The target was a PF11213 family protein from Bacillota.

Target sequence: MKELIIDRFEEGYVVCETPEGQFDALPRKNLPPEAEEGSVLLVQDDGTIMVDIDKTLRRRAANMYRLKNMLCKRKEQ

Starting antibody Fv, numbered sequentially along each chain: VH: QVQLQESGPGLVKPSETLSLTCTVSGGSLNSPIWTWIRQPPGKGLEWIGYIFYGGSTNYNPSLKSRVTISVDTSKSQFSLKLSSVTAADTAVYYCATVHPDDPRLFNYLAVWGHGTTVTVSS VL: DIQMTQSPSSVSASVGDRVTITCRASQGIRDELAWYQQKPGKAPKLLIYAASNLQSGVPSRFSGSGSGTDFTLTISSLQPEDFATYYCQQTFITPRTFGQGTKVEIK

This is the structural model for those sequences.
Amino acid sequence: MKELIIDRFEEGYVVCETPEGQFDALPRKNLPPEAEEGSVLLVQDDGTIMVDIDKTLRRRAANMYRLKNMLCKRKEQ
Amino acid sequence: QVQLQESGPGLVKPSETLSLTCTVSGGSLNSPIWTWIRQPPGKGLEWIGYIFYGGSTNYNPSLKSRVTISVDTSKSQFSLKLSSVTAADTAVYYCATVHPDDPRLFNYLAVWGHGTTVTVSS
Amino acid sequence: DIQMTQSPSSVSASVGDRVTITCRASQGIRDELAWYQQKPGKAPKLLIYAASNLQSGVPSRFSGSGSGTDFTLTISSLQPEDFATYYCQQTFITPRTFGQGTKVEIK
């Protein structure tokens, strides 16, 4: 099982970041319909590609928390 | 039609850096992916890595500590550097890319250079 | 990494024969498989993409099939110009690995 994070959508394919910090490309046709930028993909040993919805949401929340903390520091001024 | 040609020294000493250039002609350097592949004498093909338009890379884990792929858009060229070479790096080196006009075929190498032989020897 | 295993390693056949080459992936790759033809001293040439699609300019005697882990390249009627080595490559995930090759010799 391999984890990929969607970086961006291109025409016909999606660019993903690997755990090693390198970039792979997947055809759009191989992705589940709910996939979007920032989605965490799980690549199964049978070739099935799924969105890890829970991990996707946790990563989004962590990123929004960092941004909120930066914005909150500005508002306190 | 897009054409590719590899160039560089044919002989490299052990422990030195192999440096190759792929020159693109007959079209622009706007393909989504540019790839290096090698073939040791009498053996099969080995994927070295690629570079996306915009500079992101992916290198074969077996080589990644020694490989750098880069692009120079002003010269319509992309390059391969492989450090700390040994006799095991002796091969024909190919540059290749996908069909430039069909992004759906981005993972399939439709255009290849002619190959350049690199020998690593004392 | 996904290993690709081709079979047979070589085949000797006559003009007009049907030649079948197989390629097996160590895990599922859906239809993300390419077939390349390589003649001595030349760069590989793309024949089949996405397991079964014929690349532009490739003769219709070539066909590909399969999905998941088991793939086949078929030459329906071997011609003298088909003397070459054939490689499969998985394009599903990096590193993009090749099979070890199958050499087709004309008797």
């Amino acid at each position: 099982m391999k984890e990929l994070i969607i970086d961006r959508f291109e025409e016909g394919y999606v660019v993903c970041e690997t755990p090693e910090g390198q970039f792979d490309a997947l055809p759009r046709k191989n992705l589940p319909p709910e996939a979007e930028e920032g989605s965490v993909l799980l690549v199964q040993d049978d070739g099935t590609i799924m969105v890890d919805i829970d991990k996707t949401l946790r990563r989004r929340a962590a990123n929004m928390y960092r941004l909120k903390n930066m914005l909150c520091k500005r508002k306190e001024q | 039609q897009v054409q590719l040609q590899e160039s560089g020294p044919g002989l490299v000493k052990p422990s030195e850096t192999l440096s190759l250039t792929c020159t693109v002609s007959g079209g622009s350097l706007n393909s989504p992916i540019w790839t290096w592949i090698r073939q040791p004498p009498g053996k099969g093909l080995e994927w070295i890595g690629y570079i996306f338009y915009g500079g992101s890379t992916n290198y074969n884990p077996s080589l990644k500590s020694r490989v750098t792929i880069s692009v120079d858009t002003s010269k319509s060229q992309f390059s391969l550097k492989l450090s700390s070479v040994t006799a095991a790096d002796t091969a024909v080196y190919y540059c290749a890319t996908v069909h430039p006009d069909d992004p759906r075929l981005f993972n399939y190498l439709a255009v290849w250079g002619h190959g350049t032989t690199v020998t690593v020897s004392s | 990494d996904i290993q690709m295993t081709q079979s047979p390693s070589s085949v000797s056949a006559s003009v007009g024969d049907r030649v079948t080459i197989t390629c097996r992936a160590s895990q599922g790759i859906r239809d993300e498989l390419a077939w390349y033809q390589q003649k001595p001293g030349k760069a590989p040439k793309l024949l089949i993409y996405a397991a079964s699609n014929l690349q532009s300019g490739v003769p219709s005697r070539f066909s590909g099939s399969g999905s998941g882990t088991d793939f086949t390249l078929t030459i329906s009627s071997l011609q003298p110009e088909d003397f070459a080595t054939y490689y499969c490559q998985q394009t599903f995930i990096t590193p993009r690995t090749f099979g070890q090759g199958t050499k087709v010799e004309i008797k």

All structures and outcomes reported here were computed, and none was measured.

For VL Q27→D/R30→F, the prediction was that binding deteriorated. VL D27 placed a negative charge beside target D45, while VL F30 lay against target N30, G47 and I49 without the arginine's hydrogen bonds to N30 and the G47 backbone. Either repulsion or lost bonding could have been responsible, and the starting design remained the current lead.

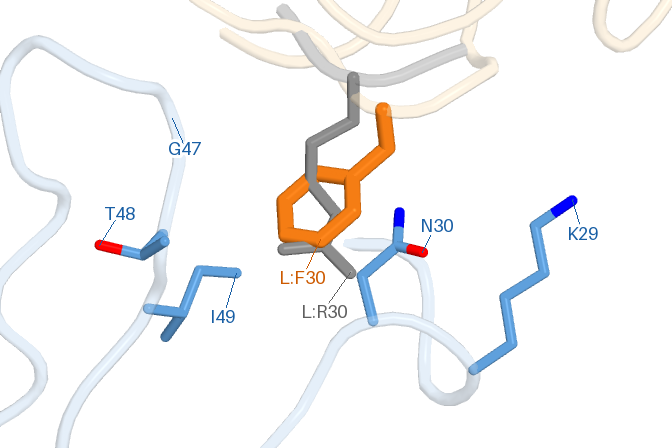
VL R30→F near target N30, G47 and I49, with the old side chain gray, the new one orange and target residues blue. Each close-up shows one of several predicted models, with close polar atoms joined by dashes; the description keeps to bonds found in a majority of the models.

Modelled binding fell sharply after VH Y50→S/F52→G. VH Y50 had hydrogen-bonded to target D24 and the F23 backbone, and VH F52 had covered target V15, F23 and A25. The variant could not be placed reliably, perhaps because removing both rings left this target strand poorly supported.

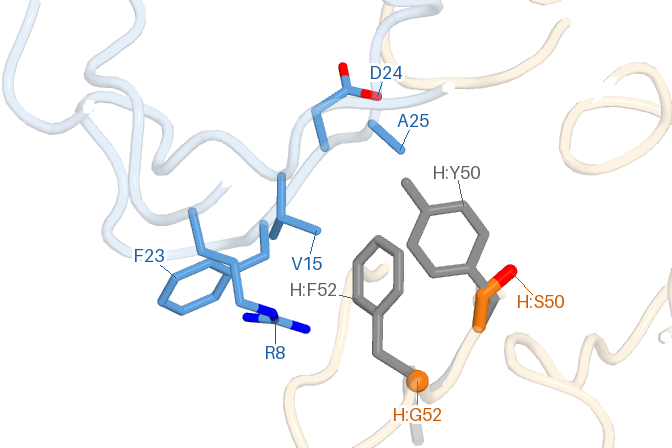
VH Y50→S/F52→G overlaid on the earlier pose, near target V15, F23, D24 and A25.

The VL F92→Y/I93→F changes greatly reduced predicted affinity, leaving the binding geometry uncertain. VL F92 had rested on target V43, G47 and I49, whereas VL I93 had only grazed the target. An added hydroxyl or a bulkier neighbor may have fitted this nonpolar patch badly.

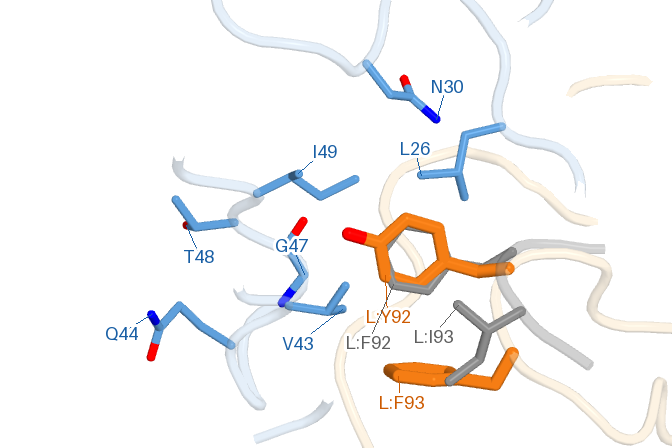
VL F92→Y/I93→F overlaid on the earlier pose, near target L26, V43, G47 and I49.

The computed interaction of VH Y59→G with VL F92→G was far weaker than that of the current lead, and no dependable complex emerged. VH Y59 had bonded to target Q22 through its backbone, which glycine retains. Loss of the VL ring, or added flexibility at either site, was therefore a plausible cause.

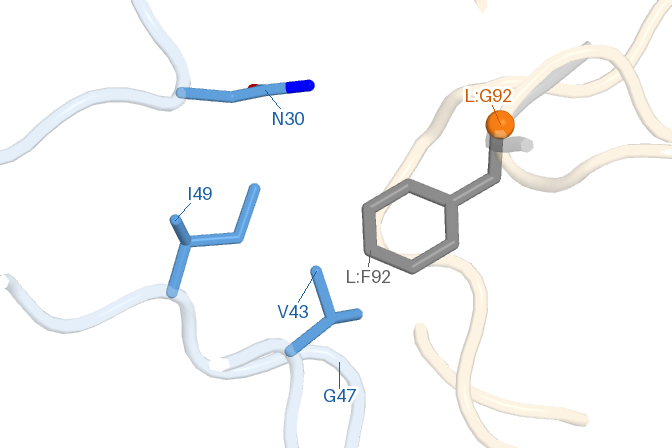
VL F92→G overlaid on the earlier pose, near target V43, G47 and I49.

With VL E32→F/F92→Y introduced, predicted affinity dropped steeply, and the binder's placement was unresolved. Phenylalanine could not reproduce the salt bridge from VL E32 to target K29 or its hydrogen bond to N30, although the tyrosine may also have contributed.

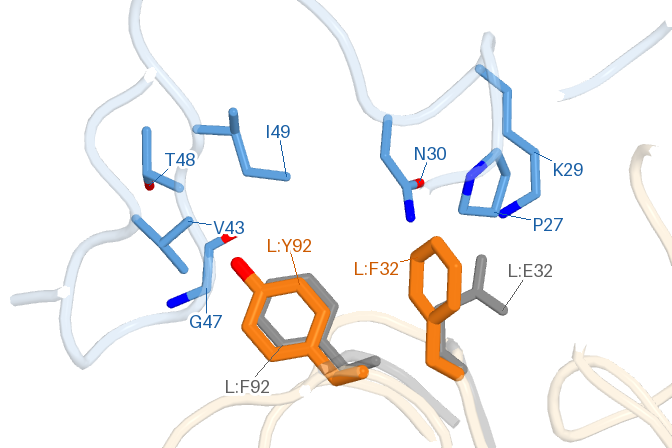
VL E32→F/F92→Y overlaid on the earlier pose, near target K29, N30 and V43.

If tested, VH T57→H with VL F92→L would be expected to come out about level with the current lead. VH H57 preserved the main-chain bond to target F23. VL L92 only brushed the nonpolar patch, but VL I93 now met target V43, possibly compensating. Neither change was retained.

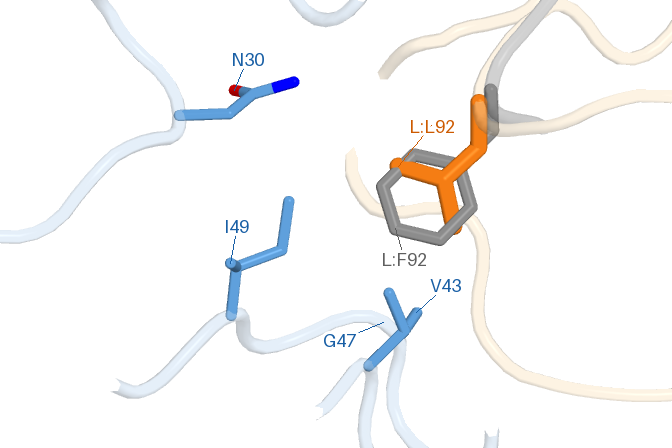
VL F92→L near target V43, G47 and I49.

The prediction for VL R30→Y/F92→P was much poorer binding, without a trustworthy structure. Proline removed the ring that had covered target V43, G47 and I49 and may have distorted CDR-L3, while the arginine that had bonded to target N30 was also gone.

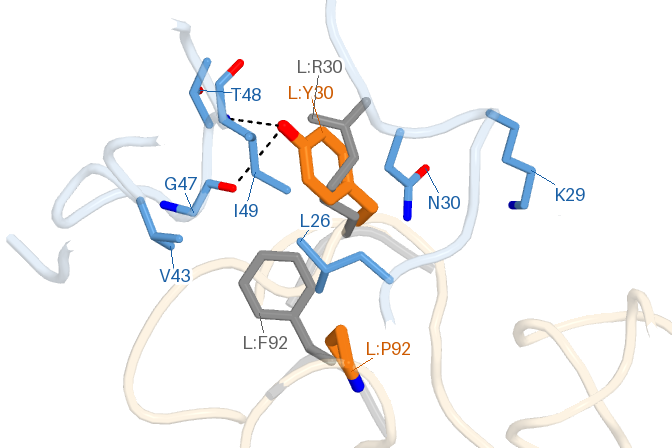
VL R30→Y/F92→P near target N30, V43, G47 and I49.

According to the model, binding moved little after VH Y50→G/S56→N. VH G50 made no lasting contact, but VH N56 stayed against target F23 and hydrogen-bonded to target R8, as did the VH Y53 backbone. These bonds may have offset the missing tyrosine. The current lead was kept.

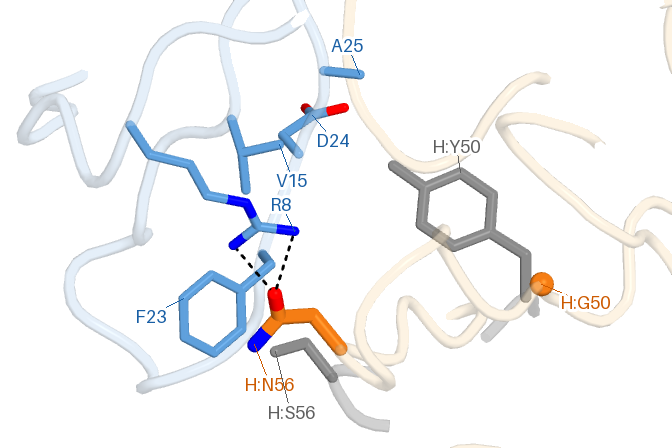
VH Y50→G/S56→N near target R8, F23 and D24.

Combining VH P32→V with VL R30→Y was roughly neutral for predicted affinity, and the pair was not adopted. VH V32 still touched target Y13. VL Y30 lost the hydrogen bond to target N30 but kept that to the G47 backbone and reached I49. This tolerance suggested that proline had been the greater liability in VL R30→Y/F92→P.

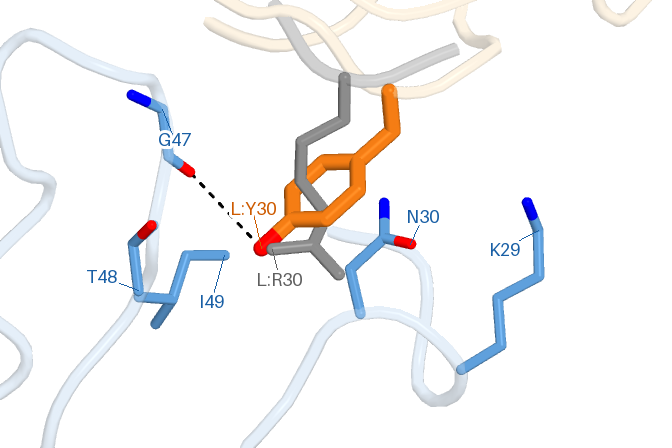
VL R30→Y near target N30, G47 and I49.

The modelled interaction of the VH Y59→F/R104→Y variant gained strength, making it the current lead. VH F59 maintained the backbone bond to target Q22. Where VH R104 had lacked a stable partner, tyrosine settled against target E11 and G12. A flat ring suits the exposed backbone around a glycine and may explain the gain, though the changes were not separated.

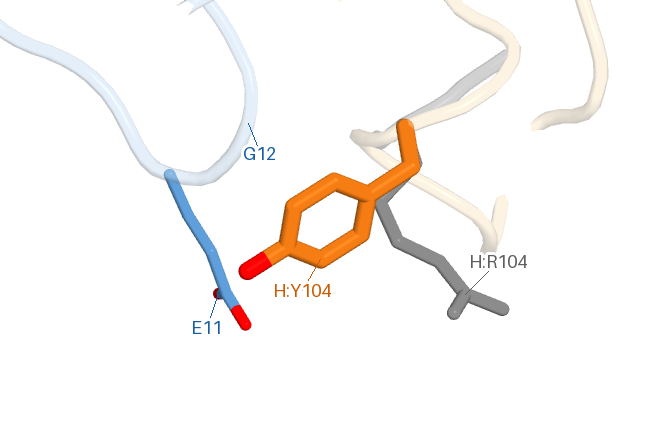
VH R104→Y near target E11 and G12.

With VH F59→Y and VL T94→A introduced, predicted affinity rose, and this variant became the current lead. The restored VH Y59 still bonded to target Q22. VL A94 kept its backbone bonds to target K2 and D24 but gave up threonine's side-chain contacts with D24, and VH Y104 no longer touched target E11. These losses did not explain the improvement.

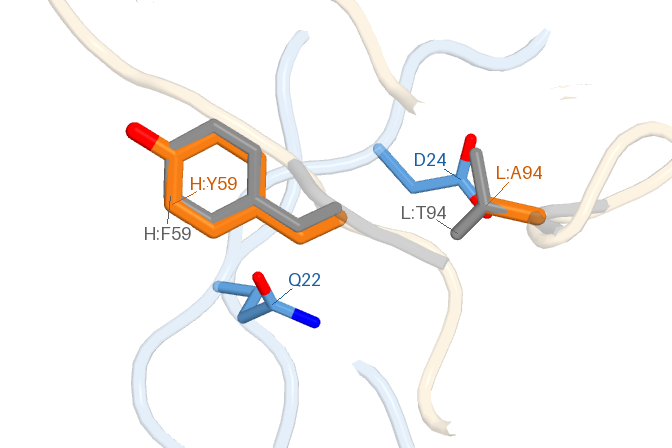
VH F59→Y and VL T94→A near target Q22 and D24.

For VH F106→L with VL R96→Q, computed binding deteriorated greatly. VH L106 held target Y13, A25 and P27 but lost L26. VL Q96 forfeited both the salt bridge to target D24 and the hydrogen bond to the A25 backbone. Depriving D24 of its charged partner was a likely cost, which new contacts elsewhere apparently did not repay.

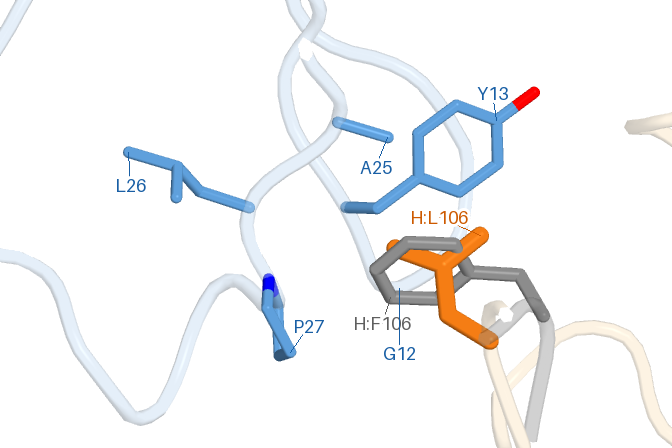
VH F106→L near target Y13, A25, L26 and P27.

In a test, VH Y104→P/F106→I would be expected roughly to match the current lead. VH P104 scarcely reached target G12, and VH I106 retained target Y13 and A25 while losing L26 and P27. A new bond from VH N107 to the target A25 backbone may have balanced the reduced packing. The changes were not carried forward.

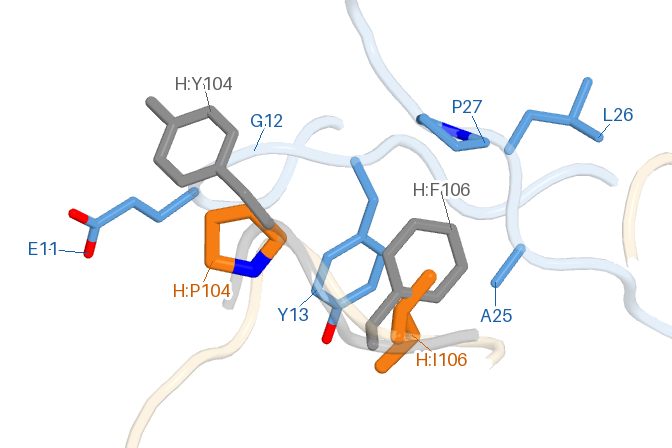
VH Y104→P/F106→I near target G12, Y13, A25 and P27.

Modelled binding moved far downward after VH Y50→H/Y59→W. VH H50 bonded to the target F23 backbone but no longer to D24. VH W59 kept its backbone bond and leaned on target Q22, which lost its contact with VH K64. These modest shifts did not readily account for so large a decline.

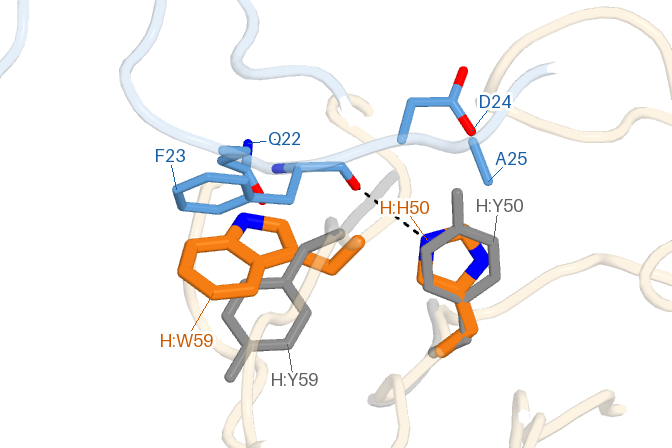
VH Y50→H/Y59→W near target Q22, F23 and D24.

The VH P32→L/Y59→G changes severely reduced predicted affinity. Unlike valine earlier, VH L32 lost contact with target Y13. VH G59 preserved the backbone bond to target Q22, but neighboring VH N58 lost its own bond to that residue, possibly because glycine loosened CDR-H2.

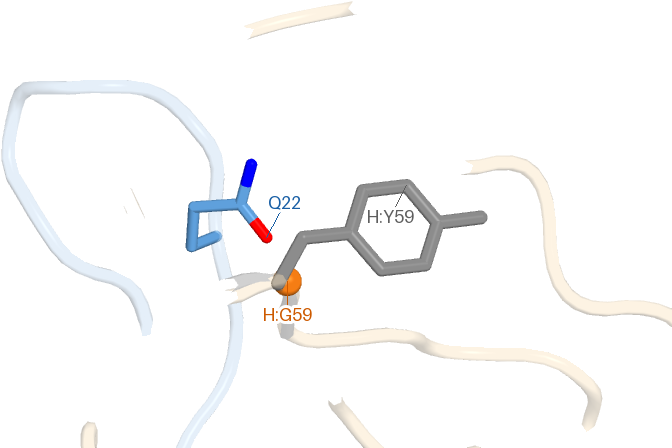
VH Y59→G near target Q22.

The predicted interaction of VH N58→R with VL G28→H lost much strength against the current lead. VH N58 had packed and hydrogen-bonded at target Q22 and F23, whereas arginine lay against target L57, suggesting a shifted binding mode. VL H28 lost glycine's main-chain bond to target D45. Either larger residue may have prevented close approach.

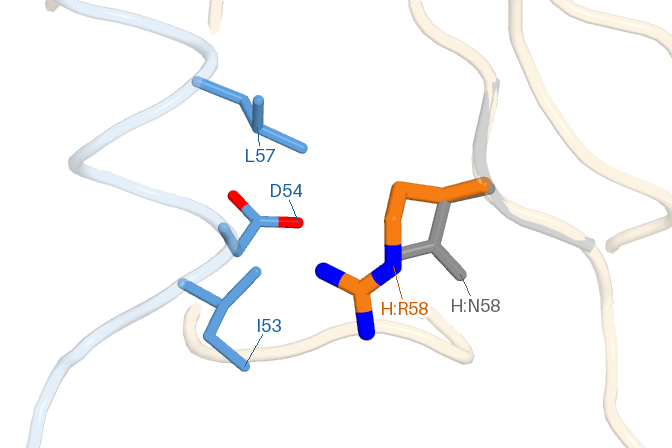
VH N58→R near target I53, D54 and L57, with the old binder overlaid on the new pose.

With VH Y50→S/P103→V introduced, expected affinity fell heavily, and no reliable arrangement was found. The changes removed the tyrosine bonded to target F23 and D24 and the proline resting on target E11. Because VH Y50 had once been replaced without penalty, lost rigidity in CDR-H3 may have mattered, although both variants carrying VH S50 fared badly.

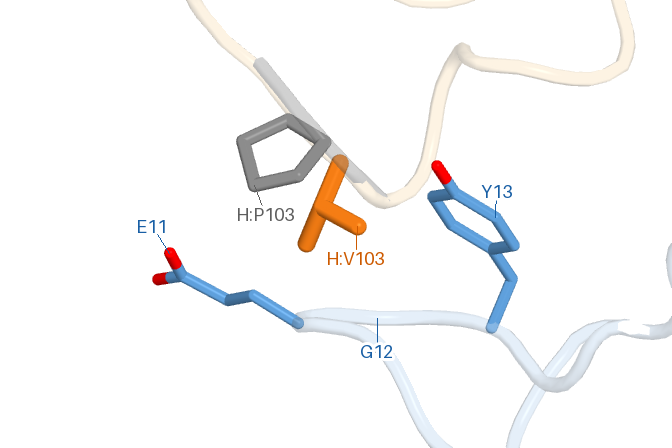
VH P103→V overlaid on the earlier pose, near target E11, G12 and Y13.

The best design thus differed from the start only by VH R104→Y and VL T94→A. It was predicted to bind far better, with a confidently modelled interface.

Final sequence: VH: QVQLQESGPGLVKPSETLSLTCTVSGGSLNSPIWTWIRQPPGKGLEWIGYIFYGGSTNYNPSLKSRVTISVDTSKSQFSLKLSSVTAADTAVYYCATVHPDDPYLFNYLAVWGHGTTVTVSS VL: DIQMTQSPSSVSASVGDRVTITCRASQGIRDELAWYQQKPGKAPKLLIYAASNLQSGVPSRFSGSGSGTDFTLTISSLQPEDFATYYCQQTFIAPRTFGQGTKVEIK

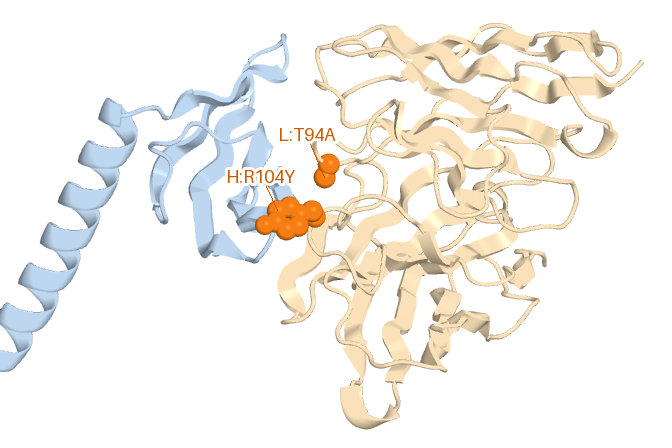
The final complex, with the target pale blue, the binder pale orange, and VH Y104 and VL A94 as orange spheres.

Overall, the predictions favored a binder that followed the target strand from Q22 to A25, with an aromatic ring at VH 52, a compact amide at VH 58, backbone bonds from VH 57 and 59, and a positive charge at VL 96 facing target D24. Around this core, they favored hydrophobic side chains at VH 106, against target Y13 and A25, and at VL 92, near target V43, together with acidic VL 31 and 32 beside target K29. Tyrosine at VH 104 combined with alanine at VL 94 gave the best result, while VH 32 accommodated proline or valine and VL 30 arginine or tyrosine.

Because changes came in pairs, individual liabilities remained inferences. The predictions argued against an acid beside target D45, loss of the salt bridges, bulky residues at VH 58 or VL 28, glycine or tryptophan at VH 59, and glycine, proline or tyrosine at VL 92. Replacement of VH Y50 was tolerated only in the variant that gained hydrogen bonds to target R8.